# Designing an antibody Fv against a Lentilactobacillus DUF4649 protein

The target is a DUF4649 domain-containing protein from Lentilactobacillus: MLEITYKNGSSLSKISYNSVEDFIANQRLETPDLEDYYEITSVTIDGKELQLSDSTILGLYKQLTA

The starting Fv, numbered sequentially along each chain: VH: EVQLLESGGGVVQPGGSLRLSCAASGFTVSSNSMNWVRQAPGRGLEWVSAIYPGDGRTYYADSVKGRFTISRDNSKNTLYLQMNSLRAEDTAVYYCAKGIEIDVGGHKVYPIDYWGQGTLVTVSS VL: DIVMTQSPLSLPVTPGEPASISCRSSQSLEPGGYPSGLDWYLQKPGQSPQLLIYLVSKRASGVPDRFSGSGSGTDFTLKISRVEAEDVGVYYCMQVFLRIRTFGQGTRLEIK

Predicted starting complex, target first:
């Protein structure tokens, strides 16, 4: 269970994926649910916080696919 | 009828600048993805840049990032490519290319469905 | 960036015979539950490119049904069931990945 809290402008939004693989697959679409530049304020995998070196959706994608 | 007409190509020295224009008709530039694609003489196609509909997010090939800027003027229905710090390897025919919006299962894709005739940019001493 | 590798680079074909062009990506293009962002283009001699196939297998408007696309993961194929003289030109695959587009190097189809 991957949960992402992110900003688009001034608003905080939350989205979840059943798995890390589901997020990765969605980000491979030309127009994914989340833009690569959205800022991540928190991300958890099965309730455990994941630390990011680049706190953007693109940064999360690269870290999960490394 | 969709039409794309590129202009602004020419001969320029290394380090120089050019601005390419693409006058569009038959569709709204701001409602479609728009692309620049180039082809060096006798060579294959190389994607250069795209601008997406809506907020106008821009994307660039690594080979041009930081030197080229894609933009659009909605009042003139025109796409631009500002090319700075030109190098010999930038010599090519530059195509303006339109992406058609297709909705597939709630997600949008923009395959390039129409290409202009291109404008030649030559970068030489 | 993704590298797209086409094979063969030169393809001489007798009219009426089938042709097959391979395109391989350096990374998987699978977006899970949706077709990969993999398109095919034809550039006829002296012309601008034209779209043949998008999303791996969907024919663009006006493209004859002798053209078909298939593939998944890293391996994709364009097939022409019966080559006609008007099919001469250079075929490119192109993928969209992280909003970046990358063309293969092209396959030149010629009538022999």
């Amino acid at each position: 269970m991957l949960e992402i809290t992110y900003k688009n402008g001034s608003s905080l939004s939350k989205i979840s994926y059943n798995s890390v693989e589901d997020f990765i697959a969605n980000q491979r679409l030309e127009t994914p649910d989340l833009e690569d530049y959205y800022e991540i304020t928190s991300v958890t995998i099965d309730g455990k916080e994941l630390q990011l070196s680049d706190s953007t959706i693109l940064g999360l994608y690269k870290q999960l696919t490394a | 009828e969709v039409q794309l007409l590129e202009s602004g190509g020419g001969v320029v020295q290394p380090g120089g600048s050019l601005r390419l224009s693409c006058a569009a008709s038959g569709f709204t530039v701001s409602s479609n993805s728009m692309n620049w694609v180039r082809q060096a003489p006798g060579r294959g196609l190389e994607w250069v840049s795209a601008i997406y509909p809506g907020d106008g997010r821009t994307y660039y090939a690594d080979s041009v990032k930081g030197r080229f800027t894609i933009s659009r003027d909605n009042s003139k229905n025109t796409l631009y490519l500002q090319m700075n710090s030109l190098r010999a390897e930038d010599t090519a025919v530059y195509y303006c290319a339109k992406g058609i919006e297709i909705d597939v299962g709630g997600h949008k894709v923009y395959p390039i469905d129409y290409w202009g005739q291109g404008t030649l940019v030559t970068v030489s001493s | 960036d993704i590298v797209m590798t086409q094979s063969p680079l030169s393809l001489p074909v007798t009219p009426g015979e089938p042709a097959s062009i391979s395109c391989r990506s350096s990374q998987s293009l699978e977006p899970g539950g949706y077709p990969s962002g993999l398109d095919w283009y034809l550039q006829k001699p002296g012309q601008s490119p034209q779209l043949l196939i998008y999303l791996v297998s969907k024919r663009a408007s006006g493209v004859p049904d002798r053209f078909s696309g298939s593939g998944s993961g890293t391996d994709f194929t364009l097939k022409i069931s019966r080559v006609e003289a008007e099919d001469v030109g250079v075929y490119y695959c192109m993928q969209v990945f992280l909003r970046i587009r990358t063309f293969g190097q092209g396959t030149r189809l010629e009538i022999k």

Every structure and outcome here is computed rather than measured, with each effect judged by comparing predicted interfaces.

## The heavy-chain side, near target D36 and Y37

What happens with heavy-chain R57Y and light-chain G37N, where the arginine rests against target Y37 and the glycine has no steady contact? Predicted affinity rises, and both changes enter the baseline. The tyrosine still lies against target Y37, while the asparagine hydrogen-bonds to target E30. Target D36 also gains contact with heavy-chain Y59 and a salt bridge with light-chain R99. Aromatic packing and the added polar bonds may both help.

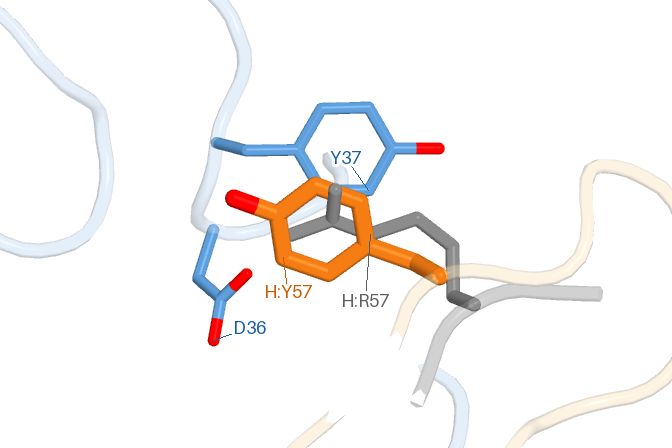
Heavy-chain R57Y, with the old side chain in gray, the new one in orange, and target D36 and Y37 in blue. In every panel, a dashed line is a polar contact in that particular model; the text goes by what most predictions agree on, which may be fewer bonds.

What about heavy-chain Y57E and light-chain Y34L, replacing tyrosines that touch target Y37 and L29, respectively? The modelled interaction gets much weaker. Both replacements keep those partners, but heavy-chain Y59 no longer packs against target D36, and light-chain F97 leaves target R28. Smaller side chains, or a negative charge near target D36, could be responsible.

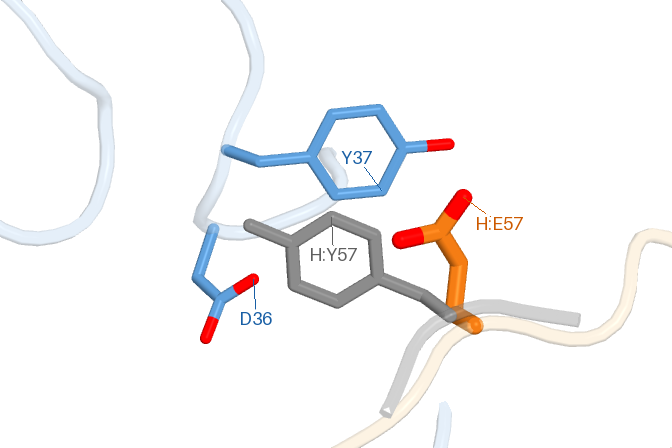
Heavy-chain Y57E beside target D36 and Y37.

How do heavy-chain Y59R and K108S fare, given that the tyrosine touches and hydrogen-bonds to target D36, and the lysine meets target T31 through packing and a backbone hydrogen bond? They are predicted to impair binding. The serine keeps only the backbone bond, the arginine finds no steady partner, and light-chain R99 moves its salt bridge from target D36 to E35. A looser hold on target D36 is a plausible cause.

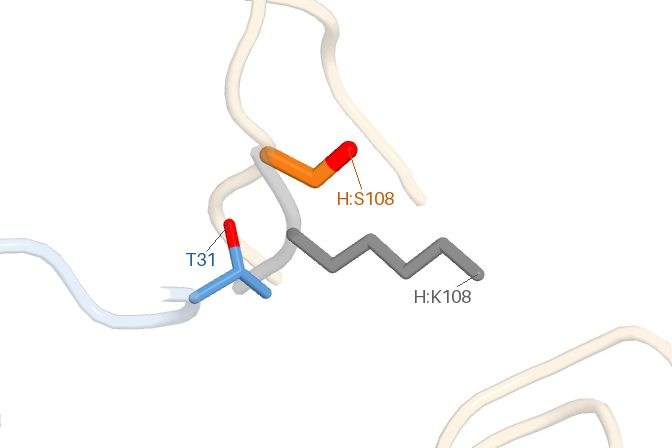
Heavy-chain K108S next to target T31.

## The light-chain loops around target R28 and E30

Light-chain S28 grazes target R28, light-chain L98 sits against target Y61, and light-chain R99 engages the target's E30 backbone, P32 and D36. What follows from light-chain S28R, L98Y and R99W? Predicted affinity falls sharply. The Fv cannot be placed reliably, so its new contacts are unknown. Losing the salt bridge to target D36 may matter, as may the extra bulk.

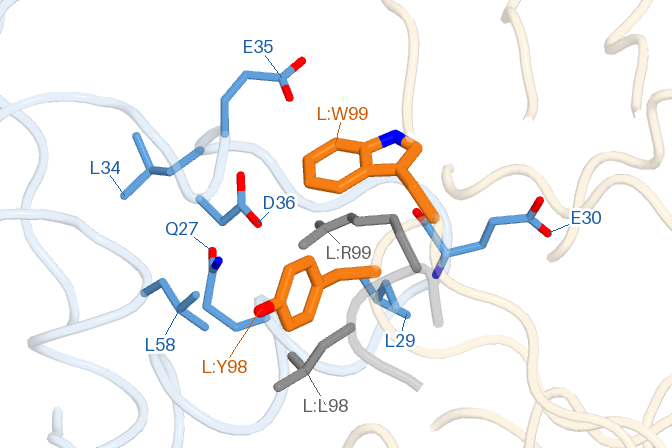
Light-chain R99W and L98Y with target Q27, L29, E30, L34, E35, D36 and L58.

What if that same arginine is replaced through light-chain R99I, alongside light-chain E30Y and P31R, where the glutamate skims target R28 and the proline lies against target R28 and L29? The modelled interaction again gets far weaker, with no trustworthy pose. This round and the previous one both remove light-chain R99, which suggests that it is an anchor, though neither isolates it.

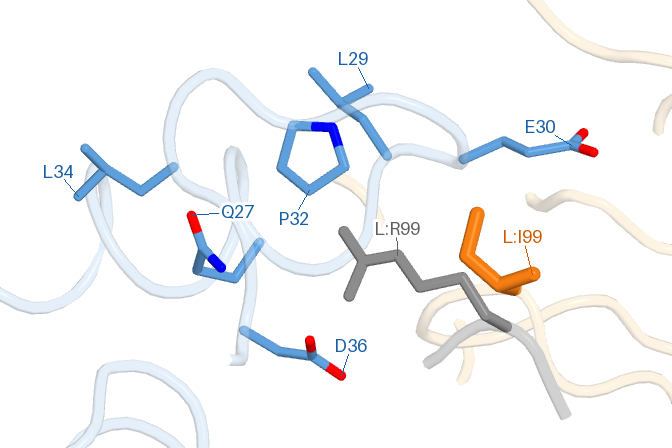
Light-chain R99I with target Q27, L29, E30, P32, L34 and D36.

## Along the target's acidic loop

What does heavy-chain Y52K do alone, replacing a ring that touches and hydrogen-bonds to target E30? It is predicted to improve binding and joins the baseline. The lysine forms a salt bridge with target E35, and heavy-chain Y110 picks up target T31. Positive charge probably suits this acidic stretch well enough to offset the lost tyrosine contacts, even though heavy-chain D55 now sits near the like charge of target E35.

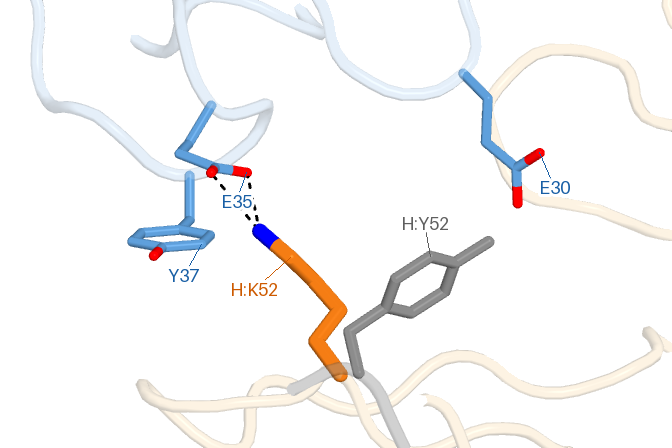
Heavy-chain Y52K among target E30, E35 and Y37.

How do heavy-chain I112L, at a position with no steady contact, and light-chain P31R, removing the proline from target R28 and L29, work together? Predicted affinity falls steeply. The arginine touches target L29, hydrogen-bonds to target T31 and pairs with target D33, but heavy-chain K108 and Y110 lose their backbone bonds to target T31 and E30. The arginine may be competing with the heavy chain for the same stretch of loop.

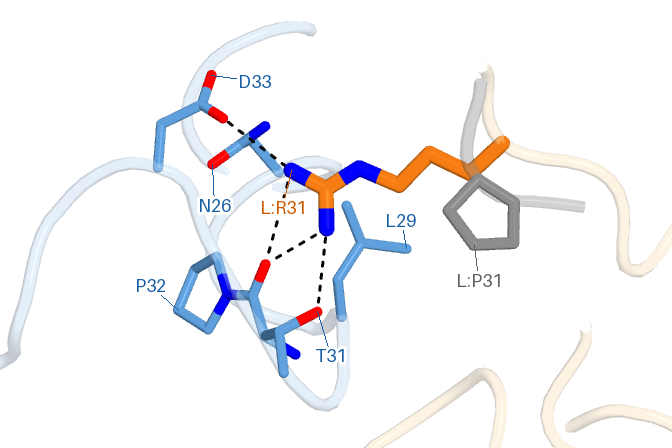
Light-chain P31R with target N26, L29, T31, P32 and D33, the old binder laid onto the new pose.

Heavy-chain Y59 hydrogen-bonds to target D36, and light-chain L29 just brushes target R28. What comes of heavy-chain Y59E with light-chain L29I? The pair is predicted to impair binding severely. The isoleucine has no steady contact, and the glutamate sits close to target D36. Trading a hydrogen bond for repulsion between acids is the likelier cause.

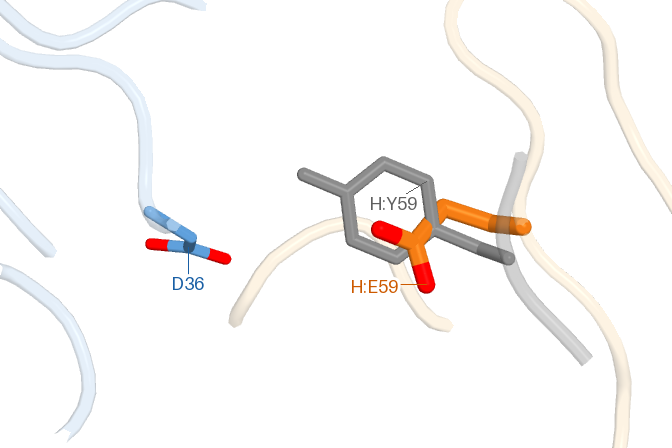
Heavy-chain Y59E beside target D36.

What about heavy-chain H107D and light-chain N37E, where the histidine leans on target L29 and the asparagine hydrogen-bonds to target E30? The modelled interaction gets much weaker. The aspartate bonds to the backbone of target E30 and T31 and to that threonine's side chain, while heavy-chain K108 loses its hold on target T31. The new glutamate lies near target E30, where repulsion may outweigh the added bonds.

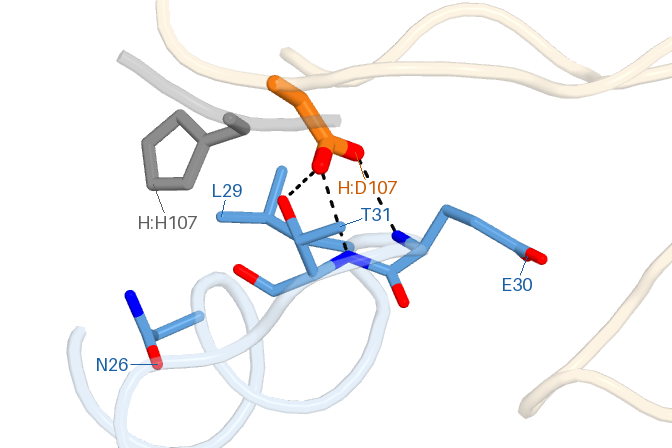
Heavy-chain H107D with target N26, L29, E30 and T31.

Heavy-chain Y110 covers target E30 and T31 and makes a backbone bond to the former, light-chain S28 grazes target R28, and light-chain L98 meets target Y61. How does heavy-chain Y110V fare with light-chain S28N and L98I? Predicted affinity falls. The light-chain replacements keep their contacts, but the valine retains only packing against target E30, which light-chain V96 and R99 stop packing against. Thinner coverage of that glutamate may explain the decline.

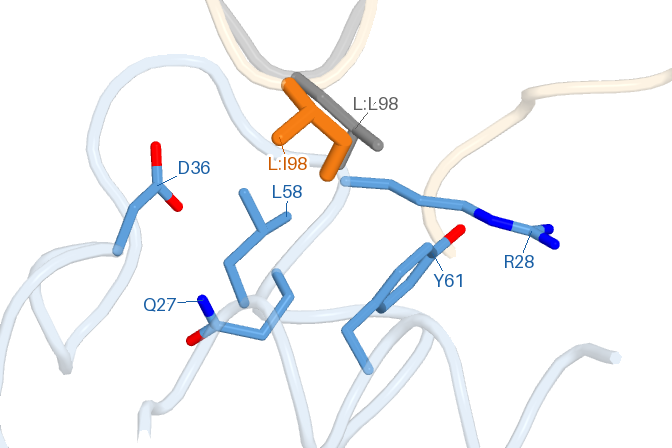
Light-chain L98I with target Q27, R28, D36, L58 and Y61.

What does heavy-chain Y59G do by itself, removing the side chain that hydrogen-bonds to target D36? It is predicted to impair binding greatly. Glycine makes no steady contact with the target. This round isolates the tyrosine's importance, although its hydrogen bond, its bulk and its support of the binder's own structure could each contribute.

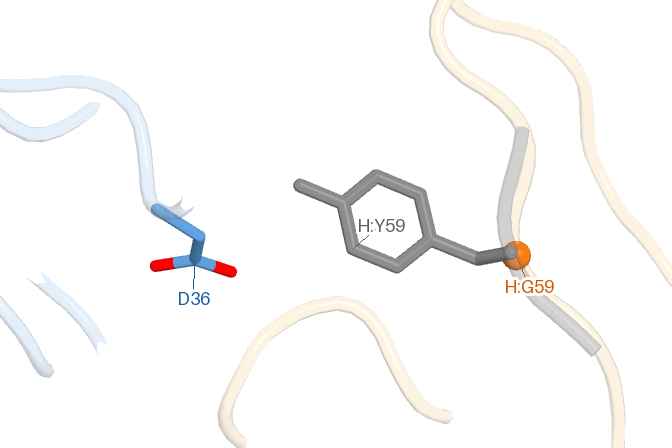
Heavy-chain Y59G next to target D36.

## Where both chains meet target L29 to T31

What happens when heavy-chain G106R and H107D accompany light-chain P31R, given that the glycine has no steady contact, the histidine touches target L29, and the proline touches target R28 and L29? The modelled interaction gets stronger, and all three changes enter the baseline. Heavy-chain D107 rests against target L29 and E30 and repeats its hydrogen bonds to target E30 and T31. Heavy-chain R106 only skims the target, and light-chain R31 lies against target R28. Heavy-chain Y110 and light-chain N37 lose their hydrogen bonds to target E30.

Context seems to matter. The aspartate now comes without light-chain N37E, and light-chain R31 no longer reaches for target T31, perhaps leaving that residue to the heavy chain. No single change can take the credit.

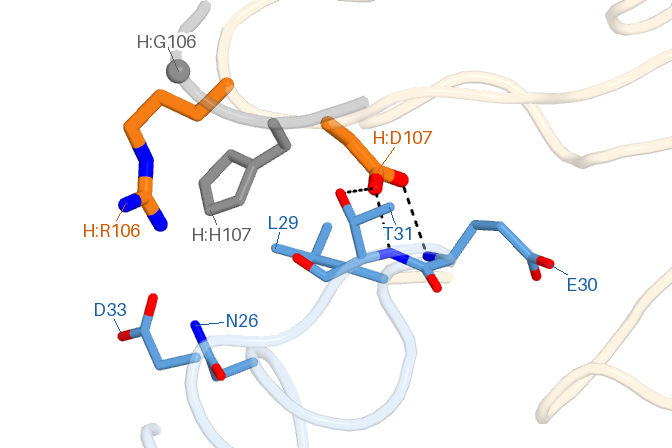
Heavy-chain H107D and G106R with target N26, L29, E30, T31 and D33.

What about light-chain V96Y, where the valine now scarcely reaches target E30? Predicted affinity falls a long way. The tyrosine presses against that glutamate, but heavy-chain Y110 and light-chain R99 stop doing so. The larger ring probably crowds out neighbours that were already well placed.

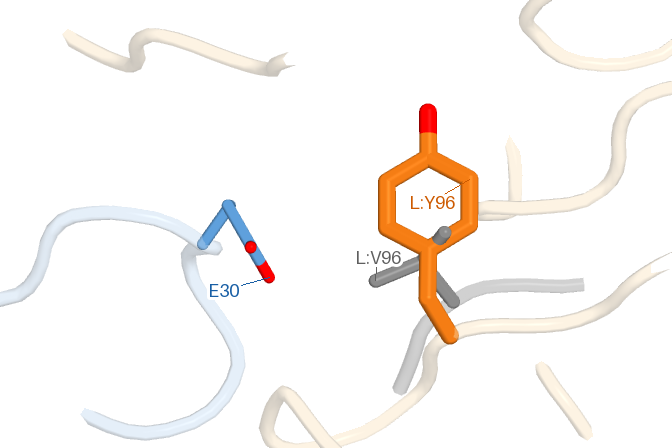
Light-chain V96Y beside target E30.

How does heavy-chain K108I fare, where the lysine touches target T31 and makes a backbone hydrogen bond to it? Predicted affinity is essentially unchanged, and the baseline keeps lysine. Isoleucine preserves the backbone bond, although the packing goes and heavy-chain D107 loses its bond to the target T31 side chain. This position appears to contribute mainly through its backbone.

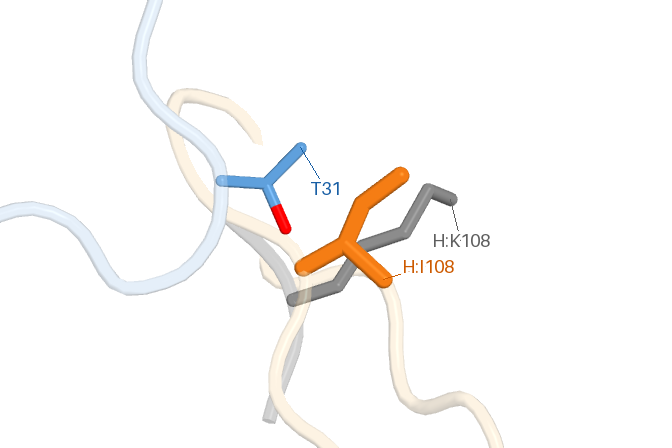
Heavy-chain K108I next to target T31.

## Charged contacts around target E30 and D36

Heavy-chain Y59 hydrogen-bonds to target D36, and light-chain R31 rests on target R28. What do heavy-chain Y59R and light-chain R31D produce? The modelled interaction gets far weaker. The new arginine forms a salt bridge with target D36, while the aspartate only brushes target A25 and R28. Lost light-chain packing may contribute, and a complementary charge may be no substitute for the tyrosine ring.

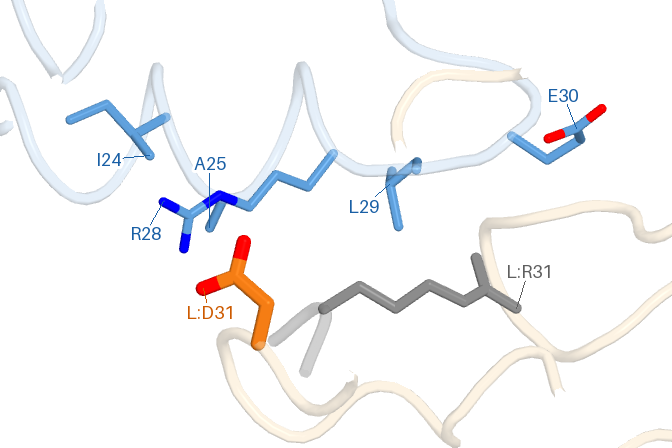
Light-chain R31D with target I24, A25, R28, L29 and E30.

Light-chain L98 touches target Y61, while light-chain R99 bonds to the target's Q27 and L29 backbone, lies against its E30 and P32, and pairs with its D36. What happens with light-chain L98R and R99Y? They are predicted to impair binding heavily. The relocated arginine takes over those backbone bonds and the salt bridge, and the tyrosine makes a backbone bond to target E30. However, that glutamate loses its salt bridge with light-chain R101 and its packing with heavy-chain Y110, suggesting that shifting the arginine disturbs the surrounding fit.

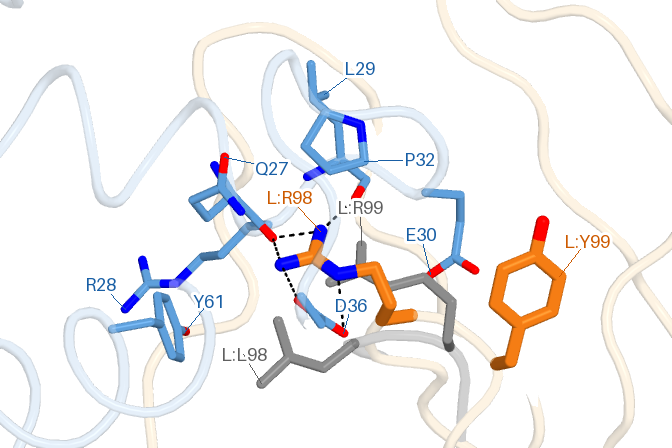
Light-chain L98R and R99Y with target Q27, R28, L29, E30, P32, D36 and Y61.

What about heavy-chain D55H and light-chain R101H, where the aspartate hydrogen-bonds to target Y37 near target E35, and the arginine forms a salt bridge with target E30? Predicted affinity falls sharply. The pose shifts, with heavy-chain H55 against target Y37 and light-chain H101 hardly reaching target E30. Heavy-chain K52 switches from target E35 to E30, possibly filling in for the missing arginine. Any relief of repulsion seems too small to compensate.

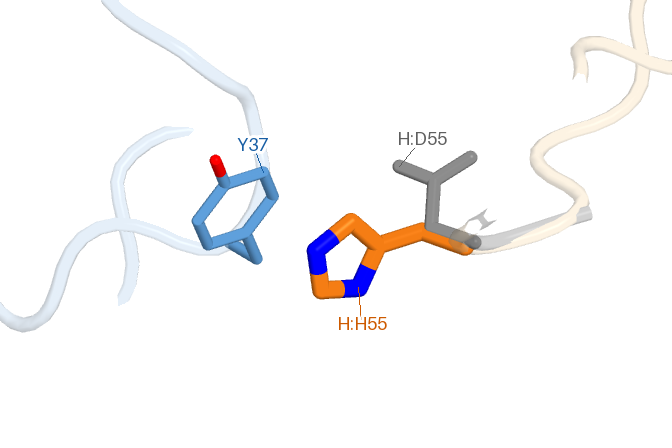
Heavy-chain D55H beside target Y37, the old binder laid onto the new pose.

How do light-chain Y34W and N37Y fare, where the tyrosine lies on target L29 and the asparagine lightly touches target E30? The modelled interaction gets much weaker. No dependable pose emerges, so contacts cannot explain the result. Both replacements are larger and may leave too little room for the target loop.

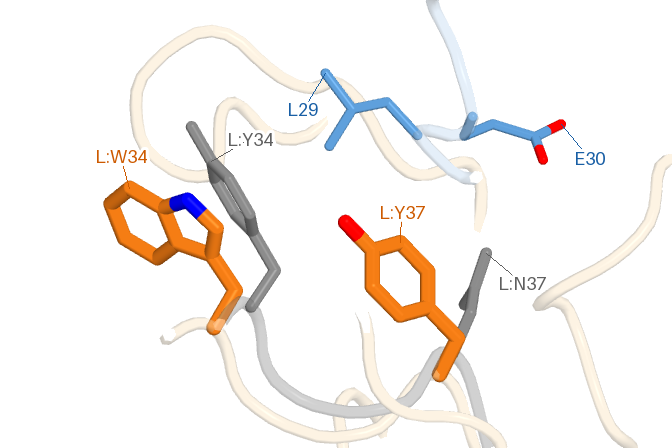
Light-chain Y34W and N37Y with target L29 and E30, the variant laid onto the earlier design's pose.

## The whole interface

The best design carries heavy-chain Y52K, R57Y, G106R and H107D with light-chain P31R and G37N. Its predicted affinity is far above that of the starting Fv, and its interface is modelled with confidence.

Its sequence: VH: EVQLLESGGGVVQPGGSLRLSCAASGFTVSSNSMNWVRQAPGRGLEWVSAIKPGDGYTYYADSVKGRFTISRDNSKNTLYLQMNSLRAEDTAVYYCAKGIEIDVGRDKVYPIDYWGQGTLVTVSS VL: DIVMTQSPLSLPVTPGEPASISCRSSQSLERGGYPSNLDWYLQKPGQSPQLLIYLVSKRASGVPDRFSGSGSGTDFTLKISRVEAEDVGVYYCMQVFLRIRTFGQGTRLEIK

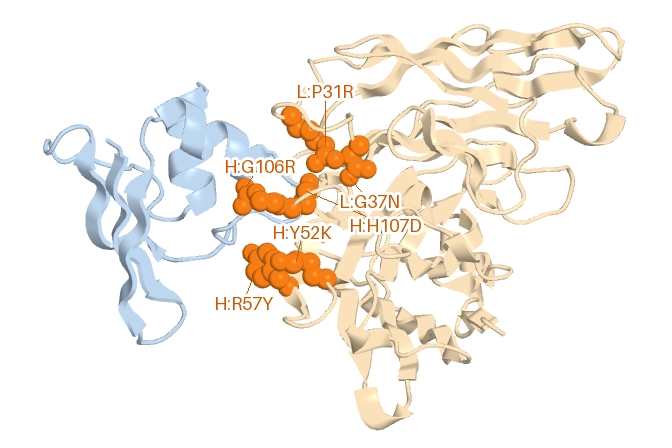
The final complex, with the target in pale blue, the binder in pale orange and the side chains that differ from the start as orange spheres.

What does this target want from a binder? The predictions favor precisely placed positive charges along its acidic loop: light-chain R101 at target E30, heavy-chain K52 at target E35, and light-chain R99 at target D36. They also favor tyrosines around that loop, with heavy-chain Y57, Y59 and Y110 meeting target Y37, D36 and E30, and light-chain Y34 meeting target L29. Of these, only heavy-chain K52 and Y59 are supported by changes made alone.

Heavy-chain D107 supplies short polar contacts to target E30 and T31, and is favored in the company of heavy-chain R106 and light-chain R31. Heavy-chain position 108 accepts lysine or isoleucine with its backbone bond intact. Hydrophobic light-chain F97 and L98 cover target R28 and Y61 in the helices.

The predictions argue against acids facing the side chains of target E30 or D36, extra bulk at light-chain position 96 and possibly at light-chain positions 34 and 37, and removing or shifting light-chain R99 or R101. They favor judging each new contact by what it displaces, since even an added salt bridge can accompany a large fall in predicted affinity.